# Mutating a nanobody against a leucine-rich repeat protein

The target was a leucine-rich repeat-containing domain protein from Rhabditida.

Target sequence: MPFSCLPFFACNRQVDMLDRRQCNLQSIPHDIDRNARTLEEMYLDCNHIKDLDKPLFRCRKLKILSLSENEVIRLPSDIAHLTCLEELNLKGNGKYHD

Starting nanobody, numbered sequentially: EVQLVESGGGLVQPGGSLRLSCAASGGTINSILTGWFRQAPGKEREFVAAIINGGRGTAYADSVKGRFTISADNSKNTAYLQMNSLKPEDTAVYYCAKLDSLGNFDWGQGTLVTVSS

This is the structural model for those sequences.
Amino acid sequence: MPFSCLPFFACNRQVDMLDRRQCNLQSIPHDIDRNARTLEEMYLDCNHIKDLDKPLFRCRKLKILSLSENEVIRLPSDIAHLTCLEELNLKGNGKYHD
Amino acid sequence: EVQLVESGGGLVQPGGSLRLSCAASGGTINSILTGWFRQAPGKEREFVAAIINGGRGTAYADSVKGRFTISADNSKNTAYLQMNSLKPEDTAVYYCAKLDSLGNFDWGQGTLVTVSS
Repeated sequence: MPFSCLPFFACNRQVDMLDRRQCNLQSIPHDIDRNARTLEEMYLDCNHIKDLDKPLFRCRKLKILSLSENEVIRLPSDIAHLTCLEELNLKGNGKYHD
Repeated sequence: EVQLVESGGGLVQPGGSLRLSCAASGGTINSILTGWFRQAPGKEREFVAAIINGGRGTAYADSVKGRFTISADNSKNTAYLQMNSLKPEDTAVYYCAKLDSLGNFDWGQGTLVTVSS
């Protein structure tokens, strides 16, 4: 397992970046709720994520969401909760509608 | 390369309305996400509204729900943002954006909306 699959080290500071690339994830990691108020960048590339669910959309400060090489083919309307989003990388997620 | 050109911005009084247009050329306006972002002076760019999933859904920022309506006309290859009940805090440069097939955003040049008495 790559070292990036471990939780971020906490130091009594707000965490603004999450990296769980190549962690064999099937879904958005639900432990992100601990830092939902502060996360600005989330890197989830090279996993098996199919569905974007509620913990993700509580991350209101999120600017970068990278999901390349996953299995996401639809966006839920909850994507609107990510009002600060500047980059959404969905490269390599197969066909998302025609 | 797809080019997006916004139009319809201007000066309007509080409570007024504007309709923004985003015309696409060199490619289709259709996307998993085609929509509008805005940036006020000294603030970060923020999401406003989008047509998602190739037109099968819409998404709106909480600050604009009930006041703004996004739509598209595929025959004109154009997306629209109807903005009603405008407030001074809606003052911003409005950018049209769409995700391309690689998941990167294509951005327009922006159109200025000023809401002021």

Every structure here was computed, and every statement about binding rests on a prediction for the interface, not on a measurement.

## Round 1: S31Y+N53M+G54T

Binder Asn53, in CDR2, hydrogen-bonded to the backbone of target Leu75, while Ser31 and Gly54 had no steady contacts. The variant's interaction was predicted to lose strength against the starting design, which remained the working design. No reliable pose emerged, possibly because methionine could not supply that bond.

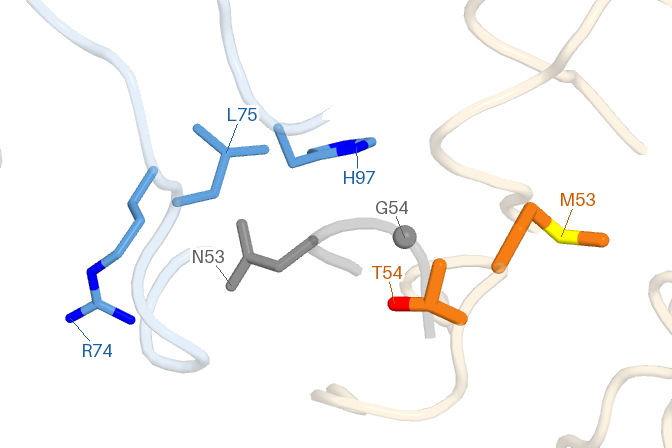
N53M and G54T overlaid on the earlier pose near target Arg74, Leu75 and His97, with old side chains gray, new ones orange and target residues blue. The close-ups each come from a single predicted structure, whose polar contacts are dashed; only those that persist from model to model count as bonds in the text.

## Round 2: I32S+N53Y+F105I

Binder Ile32 (CDR1) rested on target Leu75 and His97, Asn53 bonded to Leu75, and Phe105 (CDR3) lay against target Glu86. Carrying these mutations, the nanobody was predicted to bind more weakly. Its placement was uncertain, and with three contacting residues altered, none could be singled out.

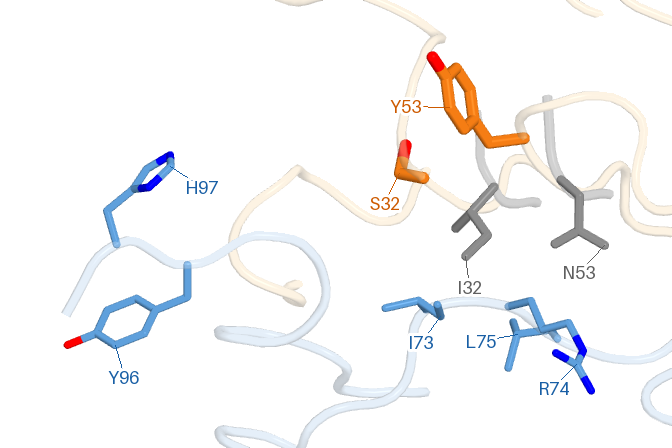
N53Y and I32S near target Leu75, Tyr96 and His97.

## Round 3: I32A+G54Y

Binder Ile32, against target Leu75 and His97, was shortened, and the contact-free Gly54 received a ring. The pair made a tighter binder in the prediction and became the working design. Ala32 only grazed target Leu75 and Leu90, but Tyr54 packed on target Tyr96. The new aromatic contact may have outweighed the lost bulk, although neither mutation was tested alone.

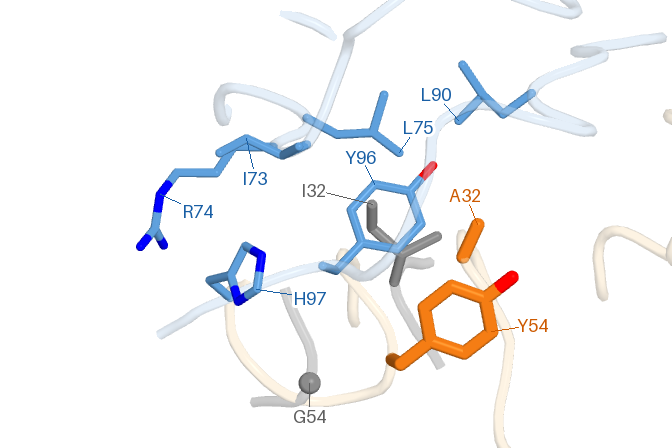
I32A and G54Y near target Leu75, Leu90 and Tyr96.

## Round 4: A32S+L99W+L102G

Binder Leu99 packed on target Leu88, while Ala32 brushed target Leu75 and Leu90, and Leu102 brushed target Asn89. The modelled interaction lost much of its strength against the working design. No dependable pose was found; tryptophan may have been too large to sit against Leu88.

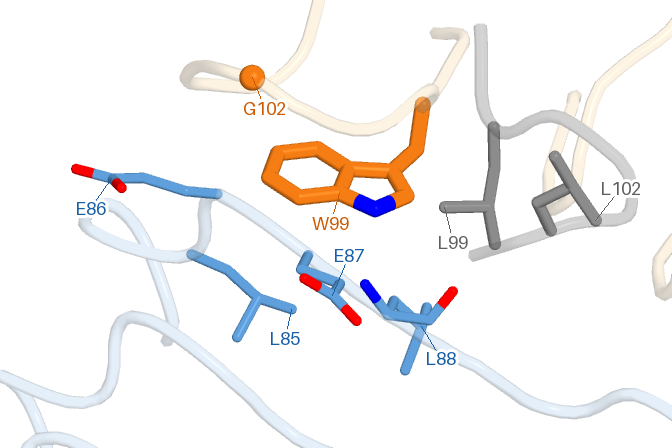
L99W and L102G near target Glu87 and Leu88.

## Round 5: R56Y+T58L+A59L

In CDR2, Ala59 sat against target Ser77, Thr58 scarcely reached it, and Arg56 had no stable partner. With these mutations, the nanobody was expected to bind far more weakly. The model could not place it with confidence, perhaps because leucine needed more room than the helix at Ser77 allowed.

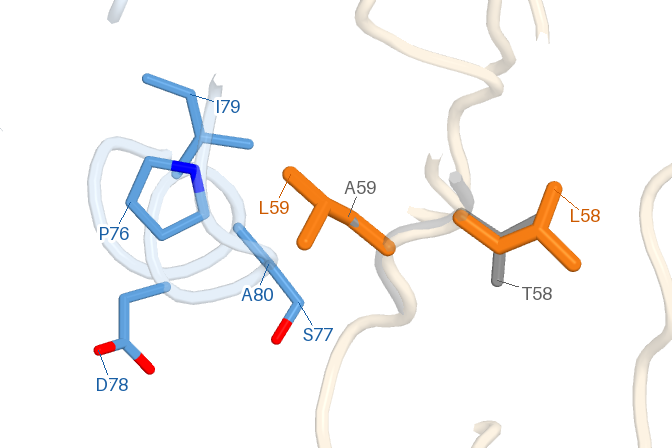
A59L and T58L overlaid on the earlier pose near target Ser77 and Ala80.

## Round 6: I52M+R56Y+A59H

Binder Ile52 packed on target Leu75 and Ala59 on target Ser77, while Arg56 was free. These mutations made the predicted binding much looser. The pose was unresolved, and crowding at position 59 was again a possible cause.

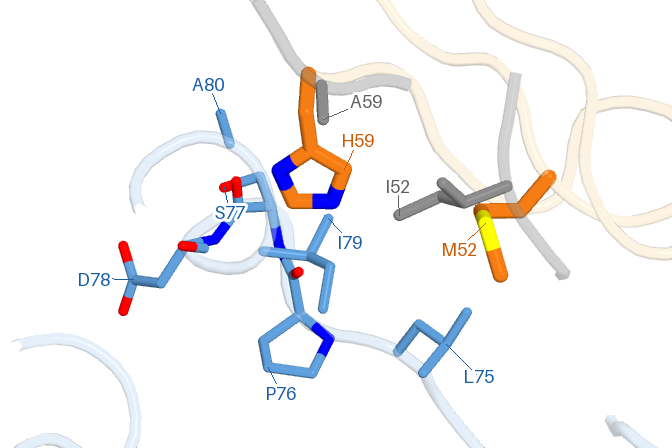
A59H and I52M overlaid on the earlier pose near target Leu75 and Ser77.

## Round 7: I52P+A59P

Prolines replaced binder Ile52 and Ala59, the partners of target Leu75 and Ser77. The computed interaction weakened sharply, leaving no trustworthy pose. Proline restricts the backbone and lacks an amide hydrogen, so it may have distorted the strands flanking the CDR2 turn.

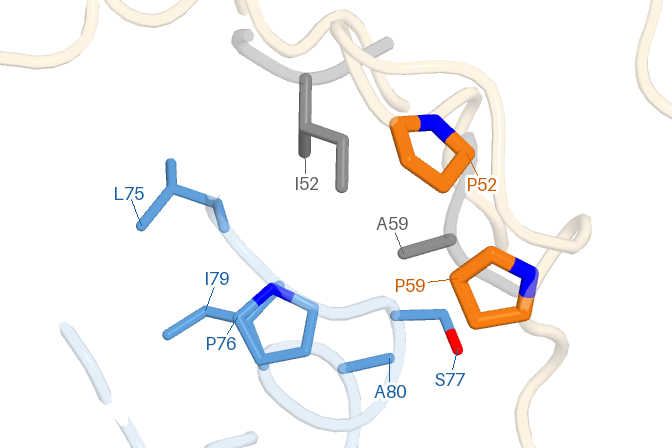
A59P and I52P near target Leu75 and Ser77.

## Round 8: I52A+G103A

Binder Ile52 covered target Leu75, and Gly103 made a backbone-to-backbone hydrogen bond with target Leu88. Carrying both alanines, the nanobody was predicted to be a far weaker binder. No clear pose remained. Lost hydrophobic contact at 52, or strain from a methyl group at 103, could have been responsible.

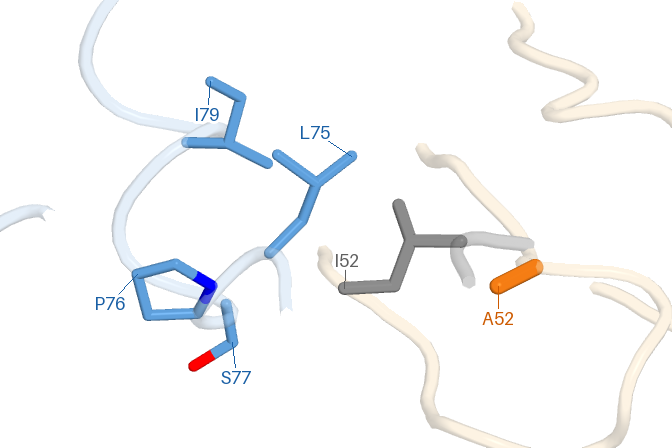
I52A overlaid on the earlier pose near target Leu75 and Ile79.

## Round 9: I52V+N53D+R56H

Binder Ile52 and Asn53 both touched target Leu75, with Asn53 also bonding to its backbone and packing on target Arg74; Arg56 was unengaged. The mutations made for a much looser predicted binder, with no settled pose. Valine offers less surface than isoleucine, and aspartate lacks asparagine's hydrogen-bond donor, so even these conservative changes may have mattered.

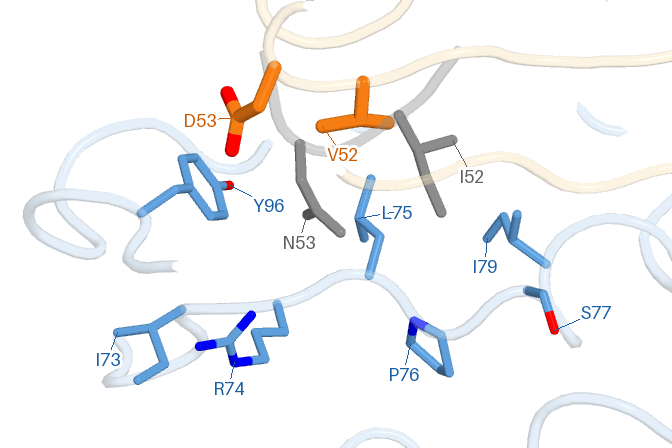
N53D and I52V overlaid on the earlier pose near target Arg74 and Leu75.

## Round 10: I52M+A59N+F105R

Binder Ile52 met target Leu75, Ala59 met target Ser77, and Phe105 lay across target Glu86 and Glu87. The interaction was predicted to lose considerable strength, and its geometry was uncertain. Any attraction between arginine and the glutamates apparently did not compensate for disturbing three packed positions.

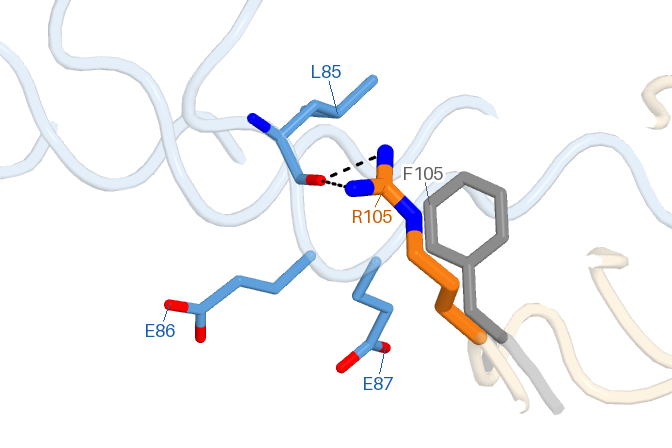
F105R near target Leu85, Glu86 and Glu87.

## Round 11: L99V+S101Q+N104P

In CDR3, Leu99 packed on target Leu88, while Ser101 and Asn104 only skimmed target Lys91 and Glu87, respectively. Carrying these mutations, the nanobody was predicted to bind far more strongly, and it became the working design.

Val99 kept the Leu88 contact, Gln101 formed backbone-to-backbone hydrogen bonds with target Leu90 and Lys91, and Pro104 packed on Glu87. Elsewhere, binder Ala32, Leu102 and Phe105 gained packing on target Tyr96, Asn89 and Leu85, respectively. The loop seemed to have settled along the target's strand, perhaps stiffened by proline, but the credit belonged to the set.

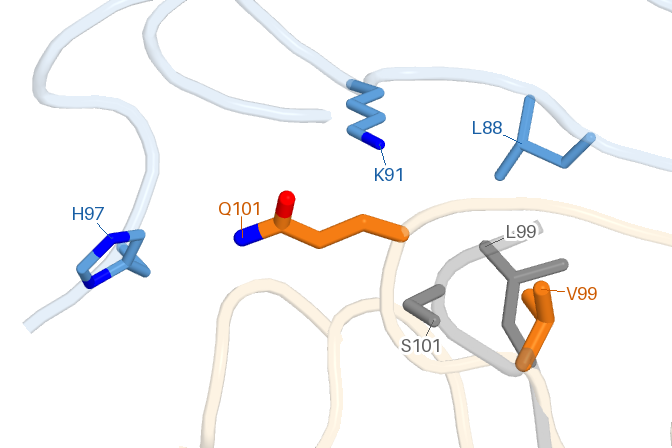
S101Q and L99V near target Leu88 and Lys91.

## Round 12: G103R+P104K+F105Y

Binder Gly103 bonded to the backbone of target Leu88, and Pro104 packed on target Glu87. Phe105 spanned target Leu85 to Glu87 and made a backbone bond with Glu86. The mutations made the expected binding far looser, with no credible pose. Replacing glycine and proline may have undone the loop's shape, despite the added charges complementing the glutamates.

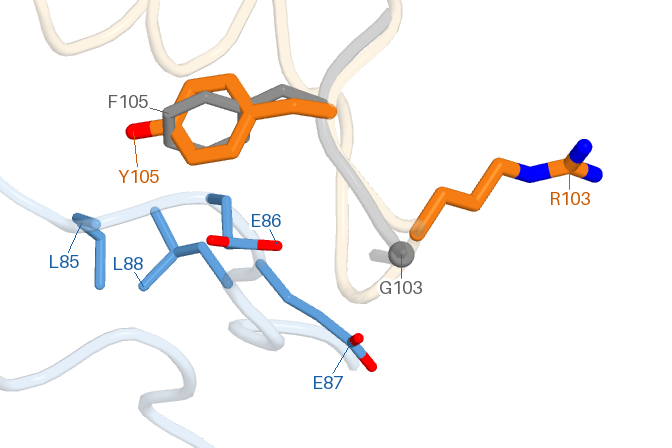
F105Y and G103R overlaid on the earlier pose near target Leu85 to Leu88.

## Round 13: A59K+P104T+F105W

Binder Ala59 touched target Ser77, while Pro104 and Phe105 together covered target Leu85 to Glu87. The modelled interaction fell far below that of the working design. The complex was poorly defined, possibly because larger side chains crowded two separate patches.

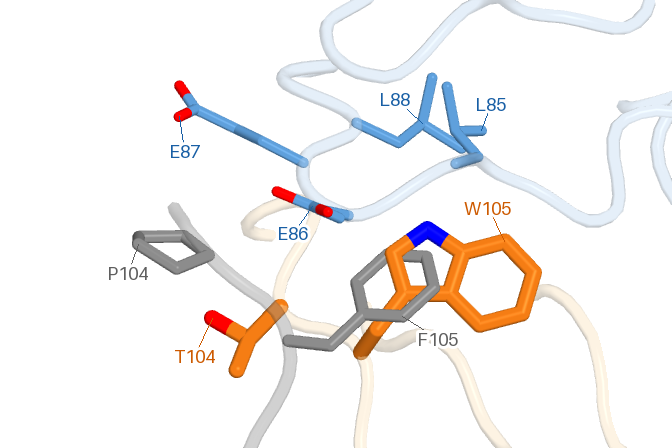
F105W and P104T near target Leu85 to Leu88.

## Round 14: L33K+R56W+F105I

Binder Leu33 lightly touched target Ile79, Arg56 grazed target Tyr96 and Asp98, and Phe105 covered target Leu85 to Glu87. With these mutations, the nanobody was predicted to bind much more weakly and had no reliable pose. Isoleucine may have been a poor substitute for the flat ring, and lysine a poor neighbor for Ile79.

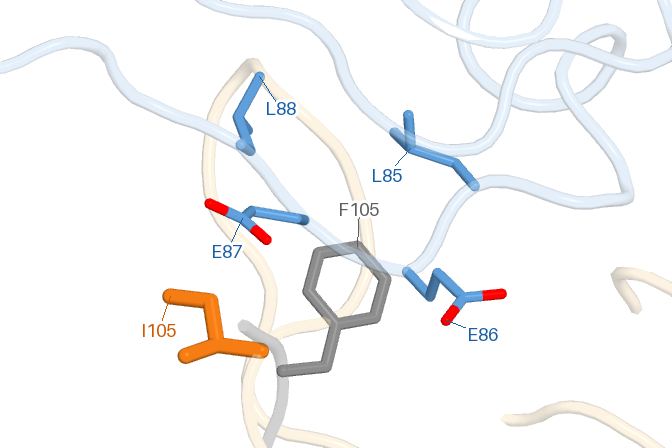
F105I overlaid on the earlier pose near target Leu85 to Leu88.

## Round 15: L102K+P104A+F105W

Binder Leu102 packed on target Asn89, Pro104 on target Glu87, and Phe105 on target Leu85 to Glu87. The mutations greatly loosened the computed binding, and no pose was convincing. As in round 13, losing proline coincided with gaining tryptophan, so their effects could not be separated.

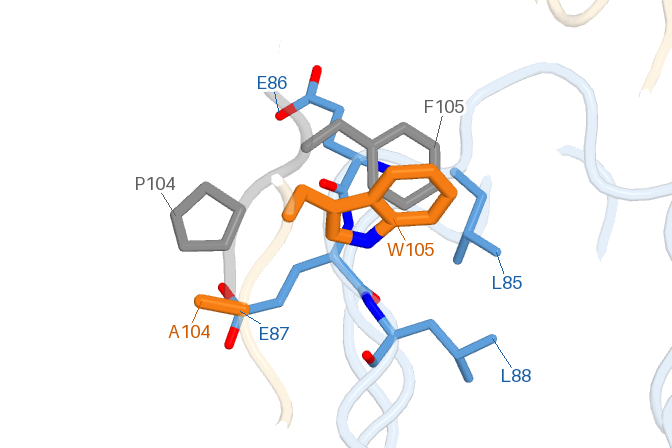
F105W and P104A near target Leu85 to Leu88.

## Round 16: A32P+Q101R+L102D

Binder Ala32 packed on target Tyr96, Gln101 bonded to the backbone of target Leu90 and Lys91, and Leu102 lay on target Asn89. The interaction was predicted to gain strength, making this the working design. Pro32 and Asp102 retained their predecessors' contacts, while Arg101 kept the backbone bonds and also reached Tyr96. Arginine lies well against aromatic rings, which may have contributed.

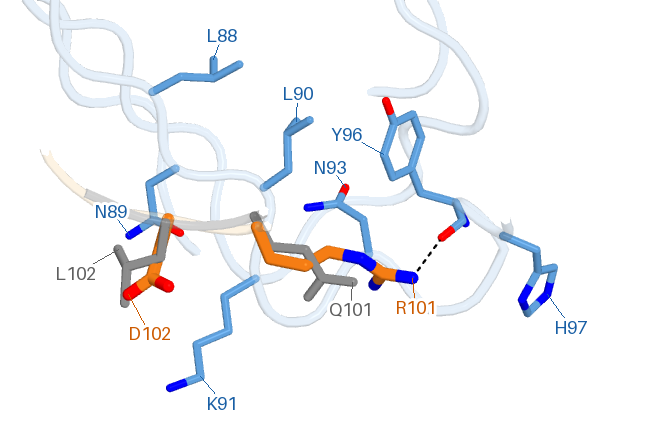
Q101R and L102D near target Asn89, Lys91 and Tyr96.

## Round 17: P32A+D102S

Binder Pro32, on target Tyr96, reverted to alanine, and Asp102, on target Asn89, became serine. Carrying this pair, the nanobody was predicted to bind more strongly and became the working design. Ala32 still met Tyr96, Ser102 touched both Asn89 and target Lys91, and Arg101 gained packing on Lys91. The smaller residue at 102 may have let the loop sit closer.

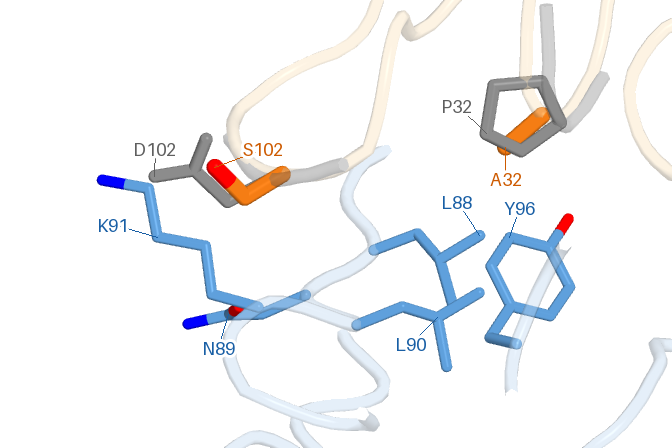
D102S and P32A near target Asn89, Lys91 and Tyr96.

## Round 18: N53L+R56G+F105N

Binder Asn53 packed on target Arg74 and Leu75 and hydrogen-bonded to both the Leu75 backbone and target Tyr96. Arg56 now rested on target His97, and Phe105 covered target Leu85 to Glu87. The mutations made a far looser binder in the prediction. No secure pose survived, plausibly because side-chain hydrogen bonds and packing were removed together.

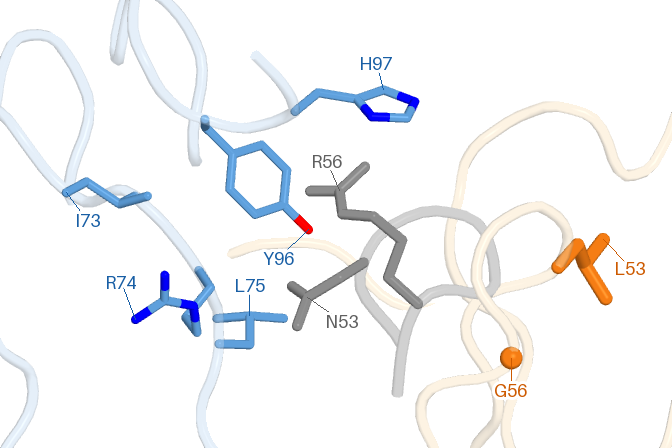
N53L and R56G overlaid on the earlier pose near target Leu75, Tyr96 and His97.

## The resulting design

The best design came from round 17 and carried I32A+G54Y+L99V+S101R+L102S+N104P. Its interface was modelled with confidence, and it was predicted to bind far more strongly than the starting nanobody.

Final sequence: EVQLVESGGGLVQPGGSLRLSCAASGGTINSALTGWFRQAPGKEREFVAAIINYGRGTAYADSVKGRFTISADNSKNTAYLQMNSLKPEDTAVYYCAKVDRSGPFDWGQGTLVTVSS

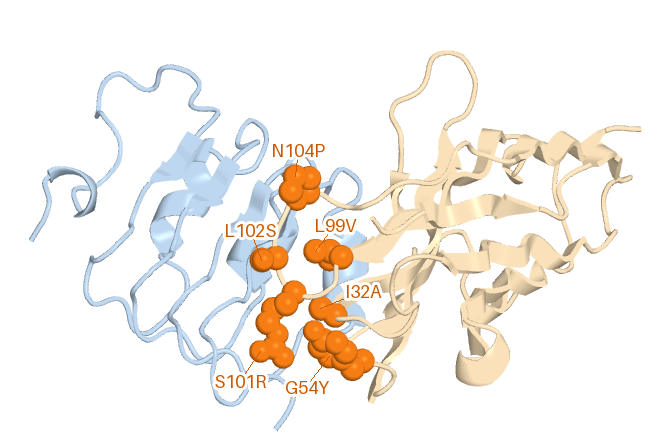
The final complex, with the target pale blue, the binder pale orange and side chains that differ from the start as orange spheres.

## What the target wants from a binder

The predictions favored a CDR3 lying along target Leu85 to Lys91, held by backbone hydrogen bonds from binder positions 101, 103 and 105. The preferred loop had a compact hydrophobic valine at 99, arginine at 101, a small serine at 102, glycine at 103, proline at 104 and phenylalanine at 105.

Around target Tyr96 and His97, they favored alanine at binder position 32 and tyrosine at 54, with Arg56 contributing to the packing. Target Leu75 was served by the binder's hydrophobic Ile52 and hydrogen-bonding Asn53, and target Ser77 by the small Ala59. The binder's framework completed the interface, with Phe47 on target Ala80 and Thr83, and with Trp107 packing on target Glu86 and Arg45 forming a salt bridge to it.

The predictions argued against bulk at binder positions 59 and 99, and against replacing Ile52, Asn53, Gly103, Pro104 or Phe105, even to add positive charge near the target's glutamates. Because every round combined mutations, these preferences describe sets of changes more securely than single residues.